Side-chain preferences of a nanobody modelled against a TOBE domain-containing protein

An arginine, long and positively charged, sits in a loop beside a group of nonpolar strand residues on the target, a TOBE domain-containing protein from Hyphomicrobiales. A nanobody of 113 residues was modelled against this site, and substitutions chosen by a script were tried on the best design so far, termed the current lead. All structures and binding effects described here were computed, and none was measured.

The target sequence was: MGEANFLPAKVSRTAGDEAEVETALGRAVLPAAAFVSGSPVDGQAVTLCIRPEHFRSAQADEPTVSLGRGRITGSAFFGTHHRCHVAADGMVLTAHLPQTETPDVGAELDLRLTADSIVVLQDGAGV

The starting nanobody was: QVQLQESGGGLVQAGGSLRLSCAASGNISSIIMRGWYRQAPGKEREFVAAIILESLTTYADSVKGRFTISRDNAKNTVYLQMNSLKPEDTAVYYCASNNPAYWGQGTQVTVSS

Backbone model:
């Protein structure tokens, strides 16, 4: 299932070694180092690349960044995890939840990651 | 933690080719991106090429059409095939992974005219 989420975003602010981006899920602060091809640029359209298996719960042992909340629109159990579709403002992300979770269609999910799990593409990457 | 080891650098005439390798070890499951950056004397480090996730590739404009990034997941290795080399490609080439959170030690590429 070689899956990835490609989340459109816009750089809303740069400061020091960080950048704030805005997506359909809301605003998030990312390290400038997440930007692959160069320093973040105010107003730049970018794409966040995220693996579905890298989403973490709010109770994770390590610091996480919230991208915002989405609503579960579908879920399937794959033995080791739940593969969930999560919708926000006209887009859909895929998230893997641990087998110990009980994802309910219609429930909200806080989409969290460690900062080093997010890679930001600044141009027509992948073309 | 991830360790990266570059190899394949050297001296080559303009128009020639080299292939760089970057072998990864350690916590491989955390890797989202592996890429190449370079730094010429007196210049800032600049992006060269990256492979993101399993297959998404991106290149700096100055190397498009001449350089190709690829991977061998069985060996946890990323390659940079550099063709049609020019003197301005002379630099230390660094492999990096993720945000780039981890860096290799660098390998020298020298392109003589």
């Amino acid at each position: 299932m070689g899956e990835a989420n490609f989340l459109p975003a816009k750089v809303s602010r740069t400061a020091g070694d960080e950048a704030e981006v805005e997506t359909a899920l809301g605003r998030a602060v990312l390290p400038a180092a997440a930007f692959v091809s160069g320093s973040p640029v105010d107003g730049q359209a970018v794409t966040l690349c995220i693996r579905p298996e890298h989403f973490r719960s709010a109770q994770a042992d390590e610091p996480t960044v919230s991208l915002g909340r989405g609503r579960i629109t579908g879920s399937a159990f794959f033995g080791t995890h739940h593969r969930c579709h999560v919708a926000a403002d006209g887009m859909v992300l895929t998230a893997h939840l641990p087998q110990t979770e009980t994802p309910d269609v219609g429930a909200e999910l806080d989409l969290r990651l460690t900062a080093d799990s997010i890679v930001v593409l600044q141009d027509g990457a992948g073309v | 933690q991830v360790q990266l080891q570059e190899s394949g650098g050297g001296l080559v005439q303009a128009g020639g080719s080299l292939r760089l390798s970057c072998a990864a070890s350690g916590n491989i499951s955390s890797i989202i991106m592996r890429g190449w950056y370079r730094q010429a004397p007196g210049k800032e480090r600049e992006f060269v090429a990256a492979i993101i996730l399993e297959s998404l590739t991106t290149y700096a404009d100055s190397v498009k059409g001449r350089f190709t990034i690829s991977r061998d997941n069985a060996k946890n290795t990323v390659y940079l095939q550099m063709n049609s080399l020019k003197p301005e490609d002379t630099a230390v080439y660094y492999c990096a992974s993720n945000n780039p959170a981890y860096w290799g030690q660098g390998t020298q590429v020298t392109v003589s005219s």

Numbering runs sequentially along each chain and follows no antibody scheme. Target residues are always identified as such, and all others belong to the nanobody, whose binding loops are CDR1, CDR2 and CDR3.

After L56N, the first trial, predicted affinity for the target was far lower. L56, in CDR2, had only grazed target F6 and L121, and the variant could not be placed reliably on the target. A polar amide may be poorly suited to such nonpolar neighbours. The starting design remained the current lead.

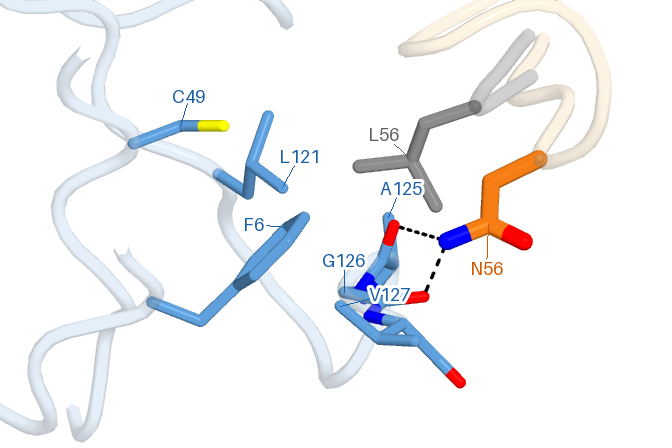
L56N is shown near target F6, C49 and L121, with the old side chain in gray, the new one in orange and target residues in blue. Throughout, dashed lines are the polar contacts of just the one model drawn; the text goes by what most predictions agree on, which may be fewer bonds.

The I52G+T58I+N99I variant greatly reduced predicted binding and gave no dependable model of the complex. In CDR2, I52 had rested against target C49 and L121, and T58 had brushed target V36. N99, in CDR3, had contacted target A33, A34 and D116 and hydrogen-bonded to the backbone of target A115. Glycine removes a nonpolar side chain and isoleucine cannot reproduce an amide's hydrogen bond, but the loss could not be assigned to any one substitution.

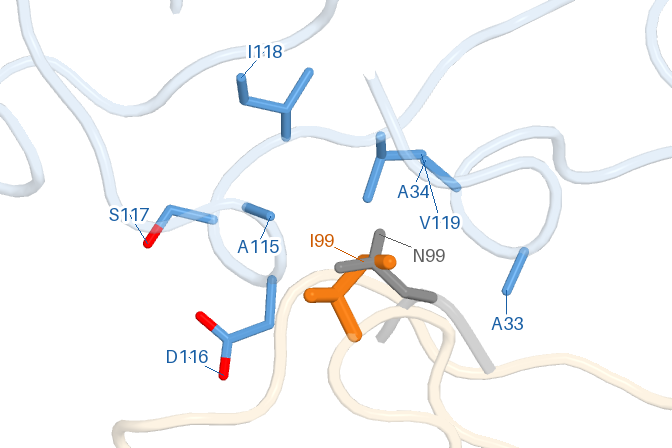
N99I is shown near target A33, A34, A115 and D116, with the variant laid onto the earlier design's pose.

The predicted affinity conferred by L56I exceeded that of the current lead. Whereas leucine had scarcely reached target F6 and L121, isoleucine packed against the ring of target F6. Moving the branch closer to the backbone apparently improved the fit while preserving the nonpolar character that asparagine had lacked. L56I was carried forward.

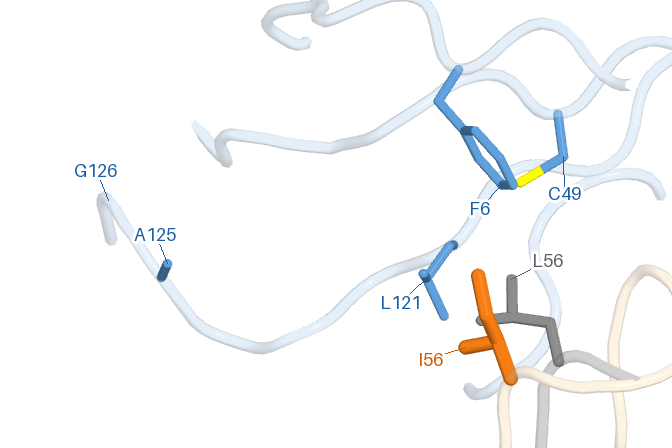
L56I is shown beside target F6, C49 and L121.

S29N+I31R+L53R was computed to be strongly unfavorable, and no reliable binding arrangement emerged. In CDR1, S29 had lightly touched target R51 and H54, and the I31 backbone had hydrogen-bonded to target R51. L53, in CDR2, had nestled among target A4, F6, C49 and R51. Two added positive charges near the target's arginine could be repulsive, although neither was tested alone.

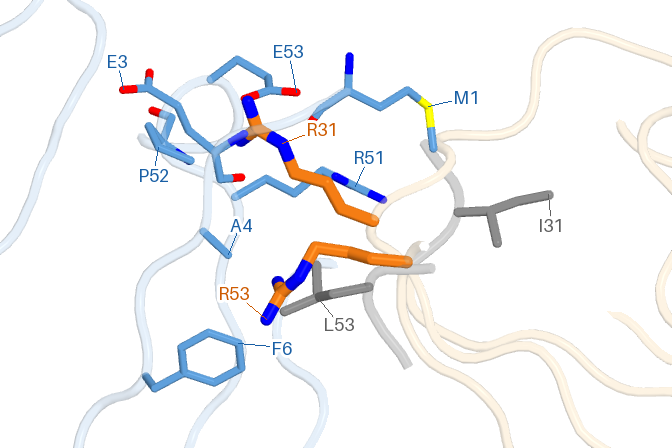
L53R and I31R, laid onto the earlier design's pose, are shown with target A4, F6 and R51.

L53M+E54W+N98M lost to the current lead by a wide margin in predicted binding. M53 kept most of the leucine's partners but exchanged target F6 for target I50. E54 had formed a salt bridge with target R51, whereas W54 simply lay against target G2 and R51. M98 packed against target A34, V36 and V119, where N98 had made only marginal contacts, and M33 lost target V36. The new packing may have been too little to repay the lost charge pair and aromatic contact.

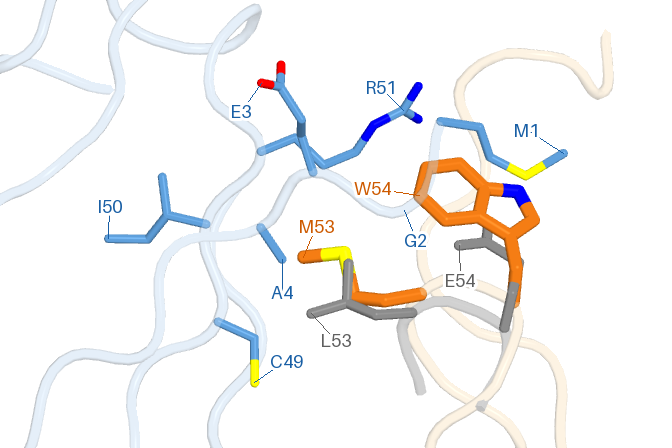
L53M and E54W are shown with target G2, A4, C49, I50 and R51.

I32V produced weaker predicted binding. I32, in CDR1, had spanned target H54, S117 and V119. Valine, one carbon shorter, kept the latter two but no longer reached the histidine, and neighbouring M33 parted from target V36. With nothing gained in return, the reduced packing probably explained the decline.

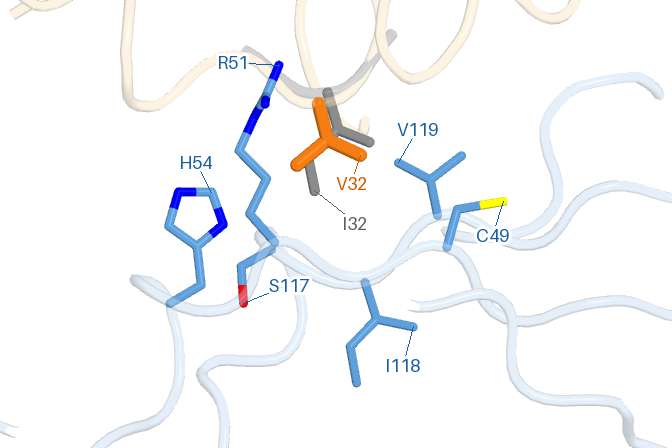
I32V is shown among target H54, S117 and V119.

After S29V, the modelled affinity was much lower. Serine had skimmed target R51 and H54, and valine skimmed only the arginine. Elsewhere, S30 and N99 gained contacts with target H54 and N98 with target V119, while M33 lost target V36. These modest changes did not account for so large a drop.

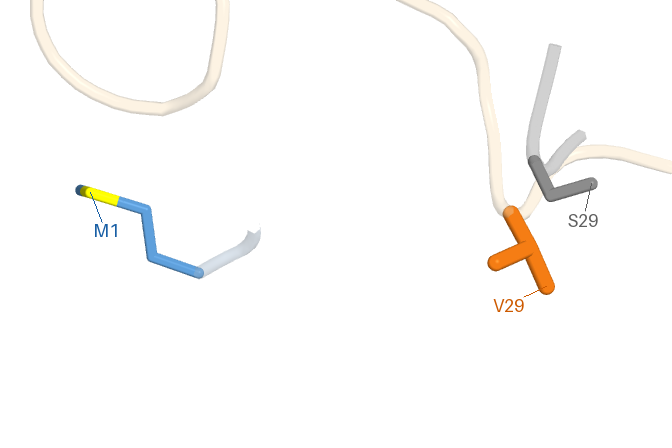
S29V is shown with target M1.

Relative to the current lead, T58R reduced predicted binding. T58 had packed against target L121, but the long, charged arginine made only glancing contact with target L121, Q122 and G126. Although I32, N98 and N99 gained contacts, M33 lost target V36 and V119, and I52 lost target C49. The cost seemed to lie in loosened nonpolar packing well beyond the substituted position.

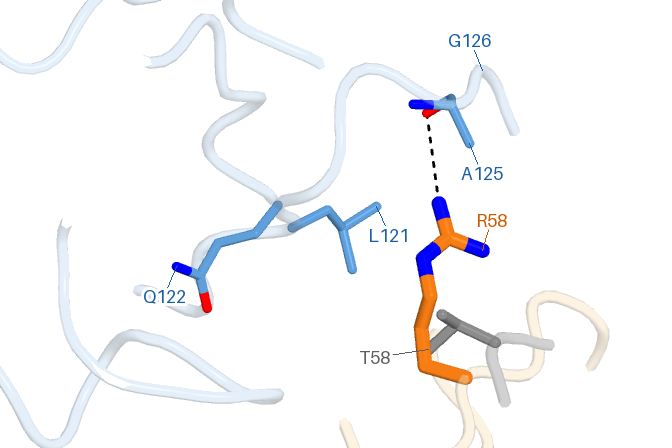
T58R is shown near target L121, Q122 and G126.

The affinity computed for I32L trailed that of the current lead. Leucine retained target V119 but met target C49 and R51 in place of target H54 and S117. I52 lost its own contact with target C49, and the salt bridge from E54 to target R51 disappeared. A side chain of equal size but different branching thus appeared to disturb its neighbours.

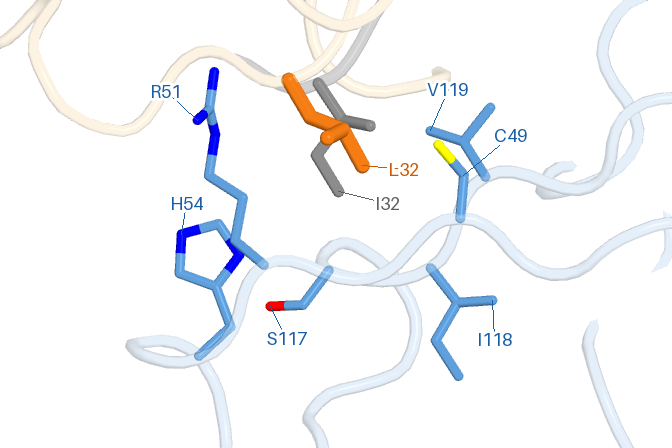
I32L is shown among target C49, R51, H54 and V119.

A101S had essentially no effect on predicted binding and was not retained. A101, in CDR3, had made no persistent contact, and the serine only just reached target D116, presumably too loosely for its hydroxyl to contribute.

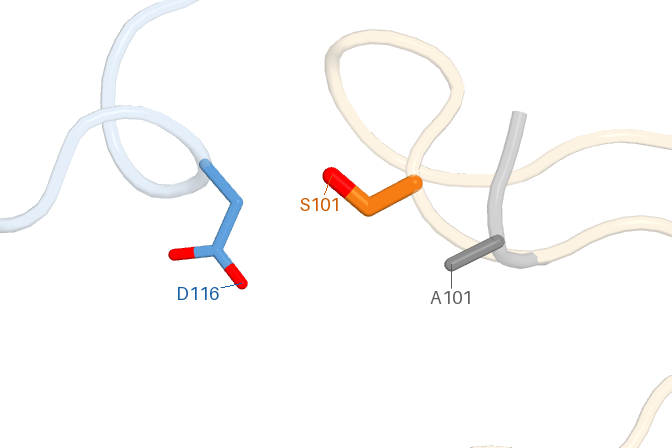
A101S is shown beside target D116.

P100K was a winner in the binding prediction and entered the current lead. Lysine preserved the proline's packing against target A33 and added a hydrogen bond to the backbone of target F35. Proline has no hydrogen-bond donor and restricts the backbone, so the gain may have reflected both the new bond and greater freedom in CDR3.

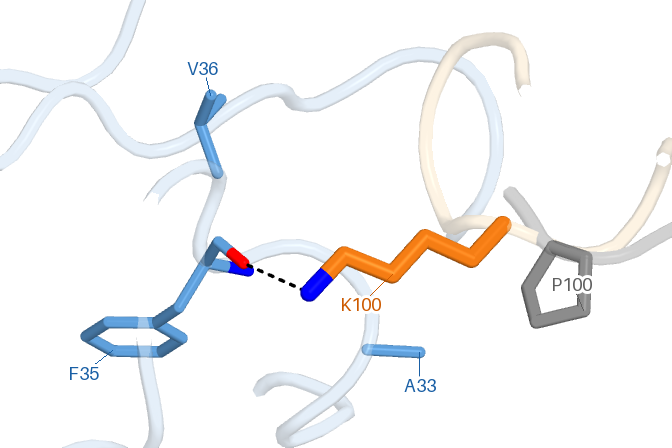
P100K is shown with target A33, F35 and V36.

I32Y+L53A+N98D produced far weaker predicted binding, and the nanobody shifted on the target. Y32 exchanged target H54 and S117 for target C49 and R51. A53 kept none of the leucine's packing, and D98 lost both the hydrogen bond to the backbone of target D116 and the contact with target V119. I31 and M33 also lost their contacts. An emptied nonpolar site, a bulky phenol and a negative charge near the target's aspartate could each have contributed.

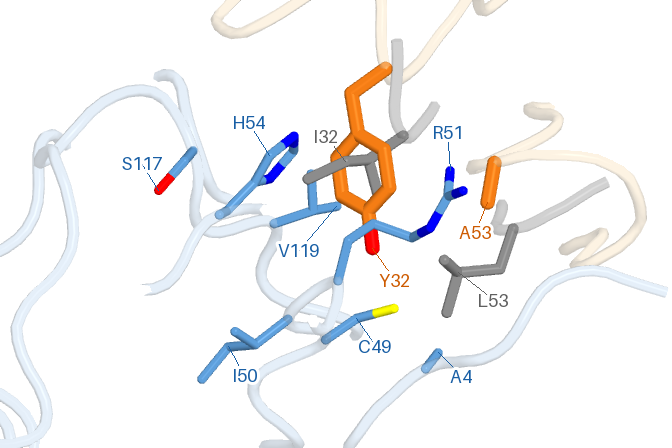
I32Y and L53A are shown with target A4, C49, R51, H54 and V119.

After S29D, predicted affinity was about the same, and the current lead was kept. In that design S29 hydrogen-bonded to target H54 through its backbone, and aspartate did likewise. Set beside S29V, this suggested that the position accommodates some small polar side chains better than a branched nonpolar one.

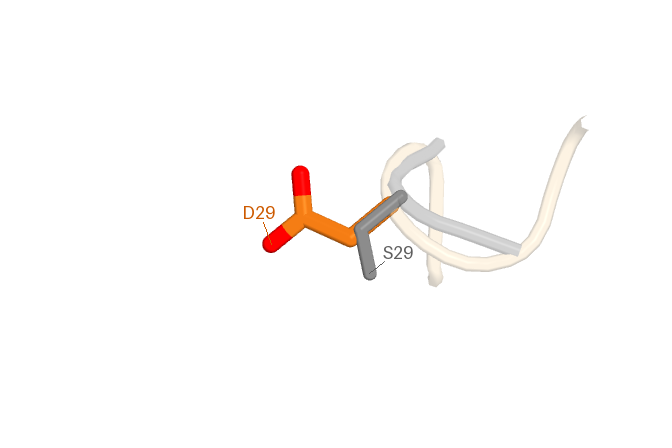
S29D is shown with no target residue close enough to be drawn.

The E54S+T57P+Y102F variant sharply reduced modelled binding. S54 gave up the salt bridge with target R51 and found no other partner, while positions 57 and 102 had no lasting contact before or after. N99 gained a hydrogen bond to the backbone of target A34, but I52 lost target C49, and L53 lost target A4 and F6. The missing charge, or a CDR2 backbone distorted by proline, may have loosened the loop.

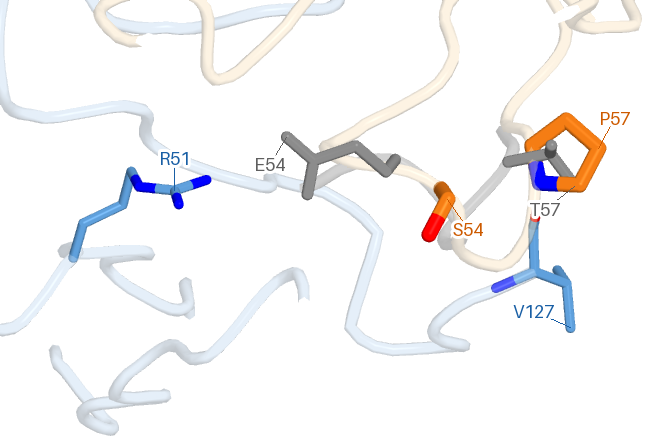
E54S and T57P are shown with target R51 and V127.

The predicted affinity conferred by I32F roughly equalled that of the current lead, which stayed in place. The ring kept target H54, S117 and V119 and added target C49 and R51, while N99 gained a hydrogen bond to the backbone of target A115. However, I31 and E54 lost their polar links to target R51, and I52 lost target C49. The gains and losses apparently cancelled.

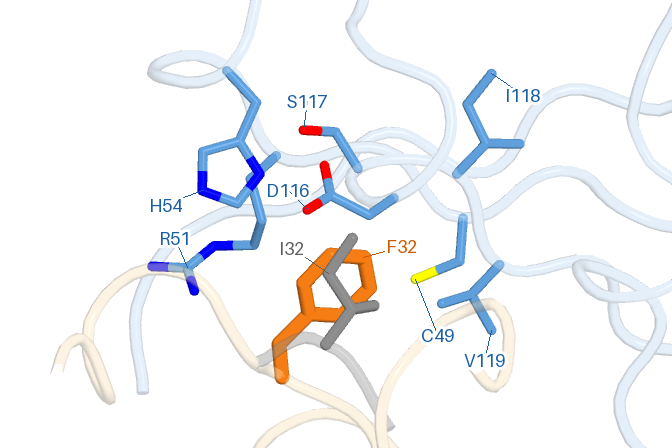
I32F is shown among target C49, R51, H54, S117 and V119.

I32V+N99S+A101S was computed to be favorable and became the current lead. V32 packed only against target V119. S99 kept the asparagine's contacts with target A33 and A34 and hydrogen-bonded to target D116 through both backbone and side chain. S101 also hydrogen-bonded to that aspartate, and N98 now packed against it. Hydroxyls are good partners for a carboxylate, and this network may have outweighed the reduced packing at position 32. On an earlier lead, I32V alone had been unfavorable and A101S neutral, but N99S was never isolated, so the credit belonged to the combination.

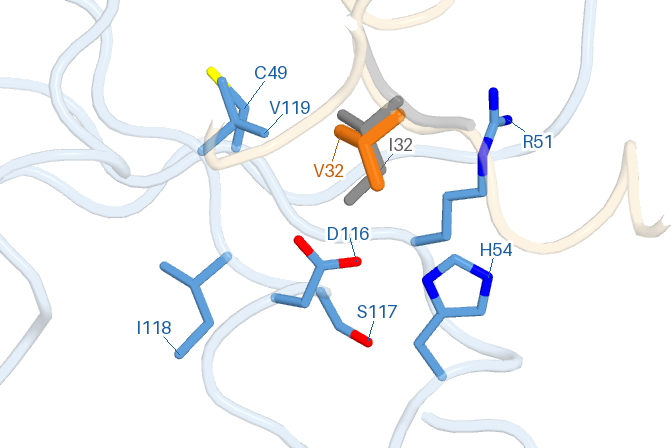
I32V is shown with target H54, D116, S117 and V119.

M33V+E54W+K100W lost heavily in predicted binding, and its position on the target could not be established. M33 had bridged target V36 and V119, E54 had paired with target R51, and K100 had hydrogen-bonded to the backbone of target F35. Shortening the methionine and replacing both charged residues with bulky rings probably disturbed several loops at once.

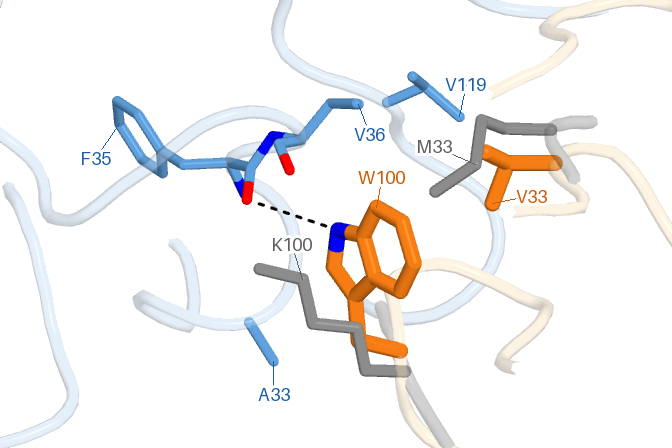
K100W and M33V are shown with target A33, F35, V36 and V119.

The best design overall was I32V+L56I+N99S+P100K+A101S, which had a confidently modelled interface and was predicted to bind far better than the starting nanobody.

Its sequence was: QVQLQESGGGLVQAGGSLRLSCAASGNISSIVMRGWYRQAPGKEREFVAAIILESITTYADSVKGRFTISRDNAKNTVYLQMNSLKPEDTAVYYCASNSKSYWGQGTQVTVSS

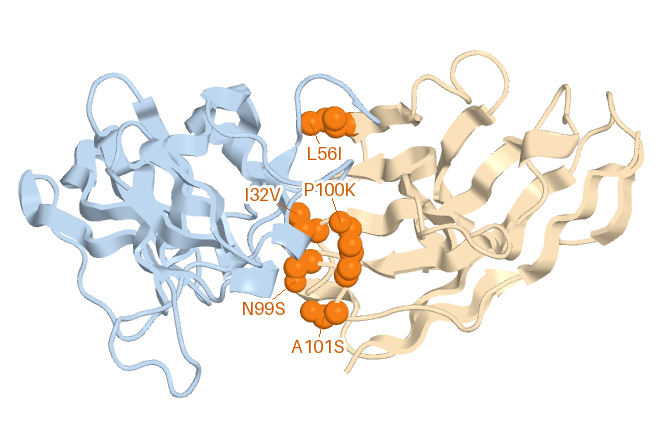
The whole final complex is shown with the target in pale blue, the nanobody in pale orange and the side chains that differ from the start as orange spheres.

Taken together, the predictions favored nonpolar side chains over the target's strands, with I52, L53 and I56 covering target F6, C49 and L121, and T58 adjoining the last of these. M33 and residue 32 covered target V119, while the framework residues Y37 and F47 engaged target V36. Around this patch, the favored designs met target R51 with an acidic side chain at position 54 and the backbone of I31. They also offered a donor, lysine at position 100, to the backbone of target F35, and small hydroxyl side chains at positions 99 and 101 to target D116.

The predictions disfavored asparagine at position 56, arginine at 58 and valine at 29. Position 32 accepted isoleucine or phenylalanine better than leucine, and valine was favored only in the company of the CDR3 serines. Every variant that replaced L53 or E54 fared far worse, although always alongside other substitutions, so the cautious reading was to preserve both the leucine and the negative charge beside target R51.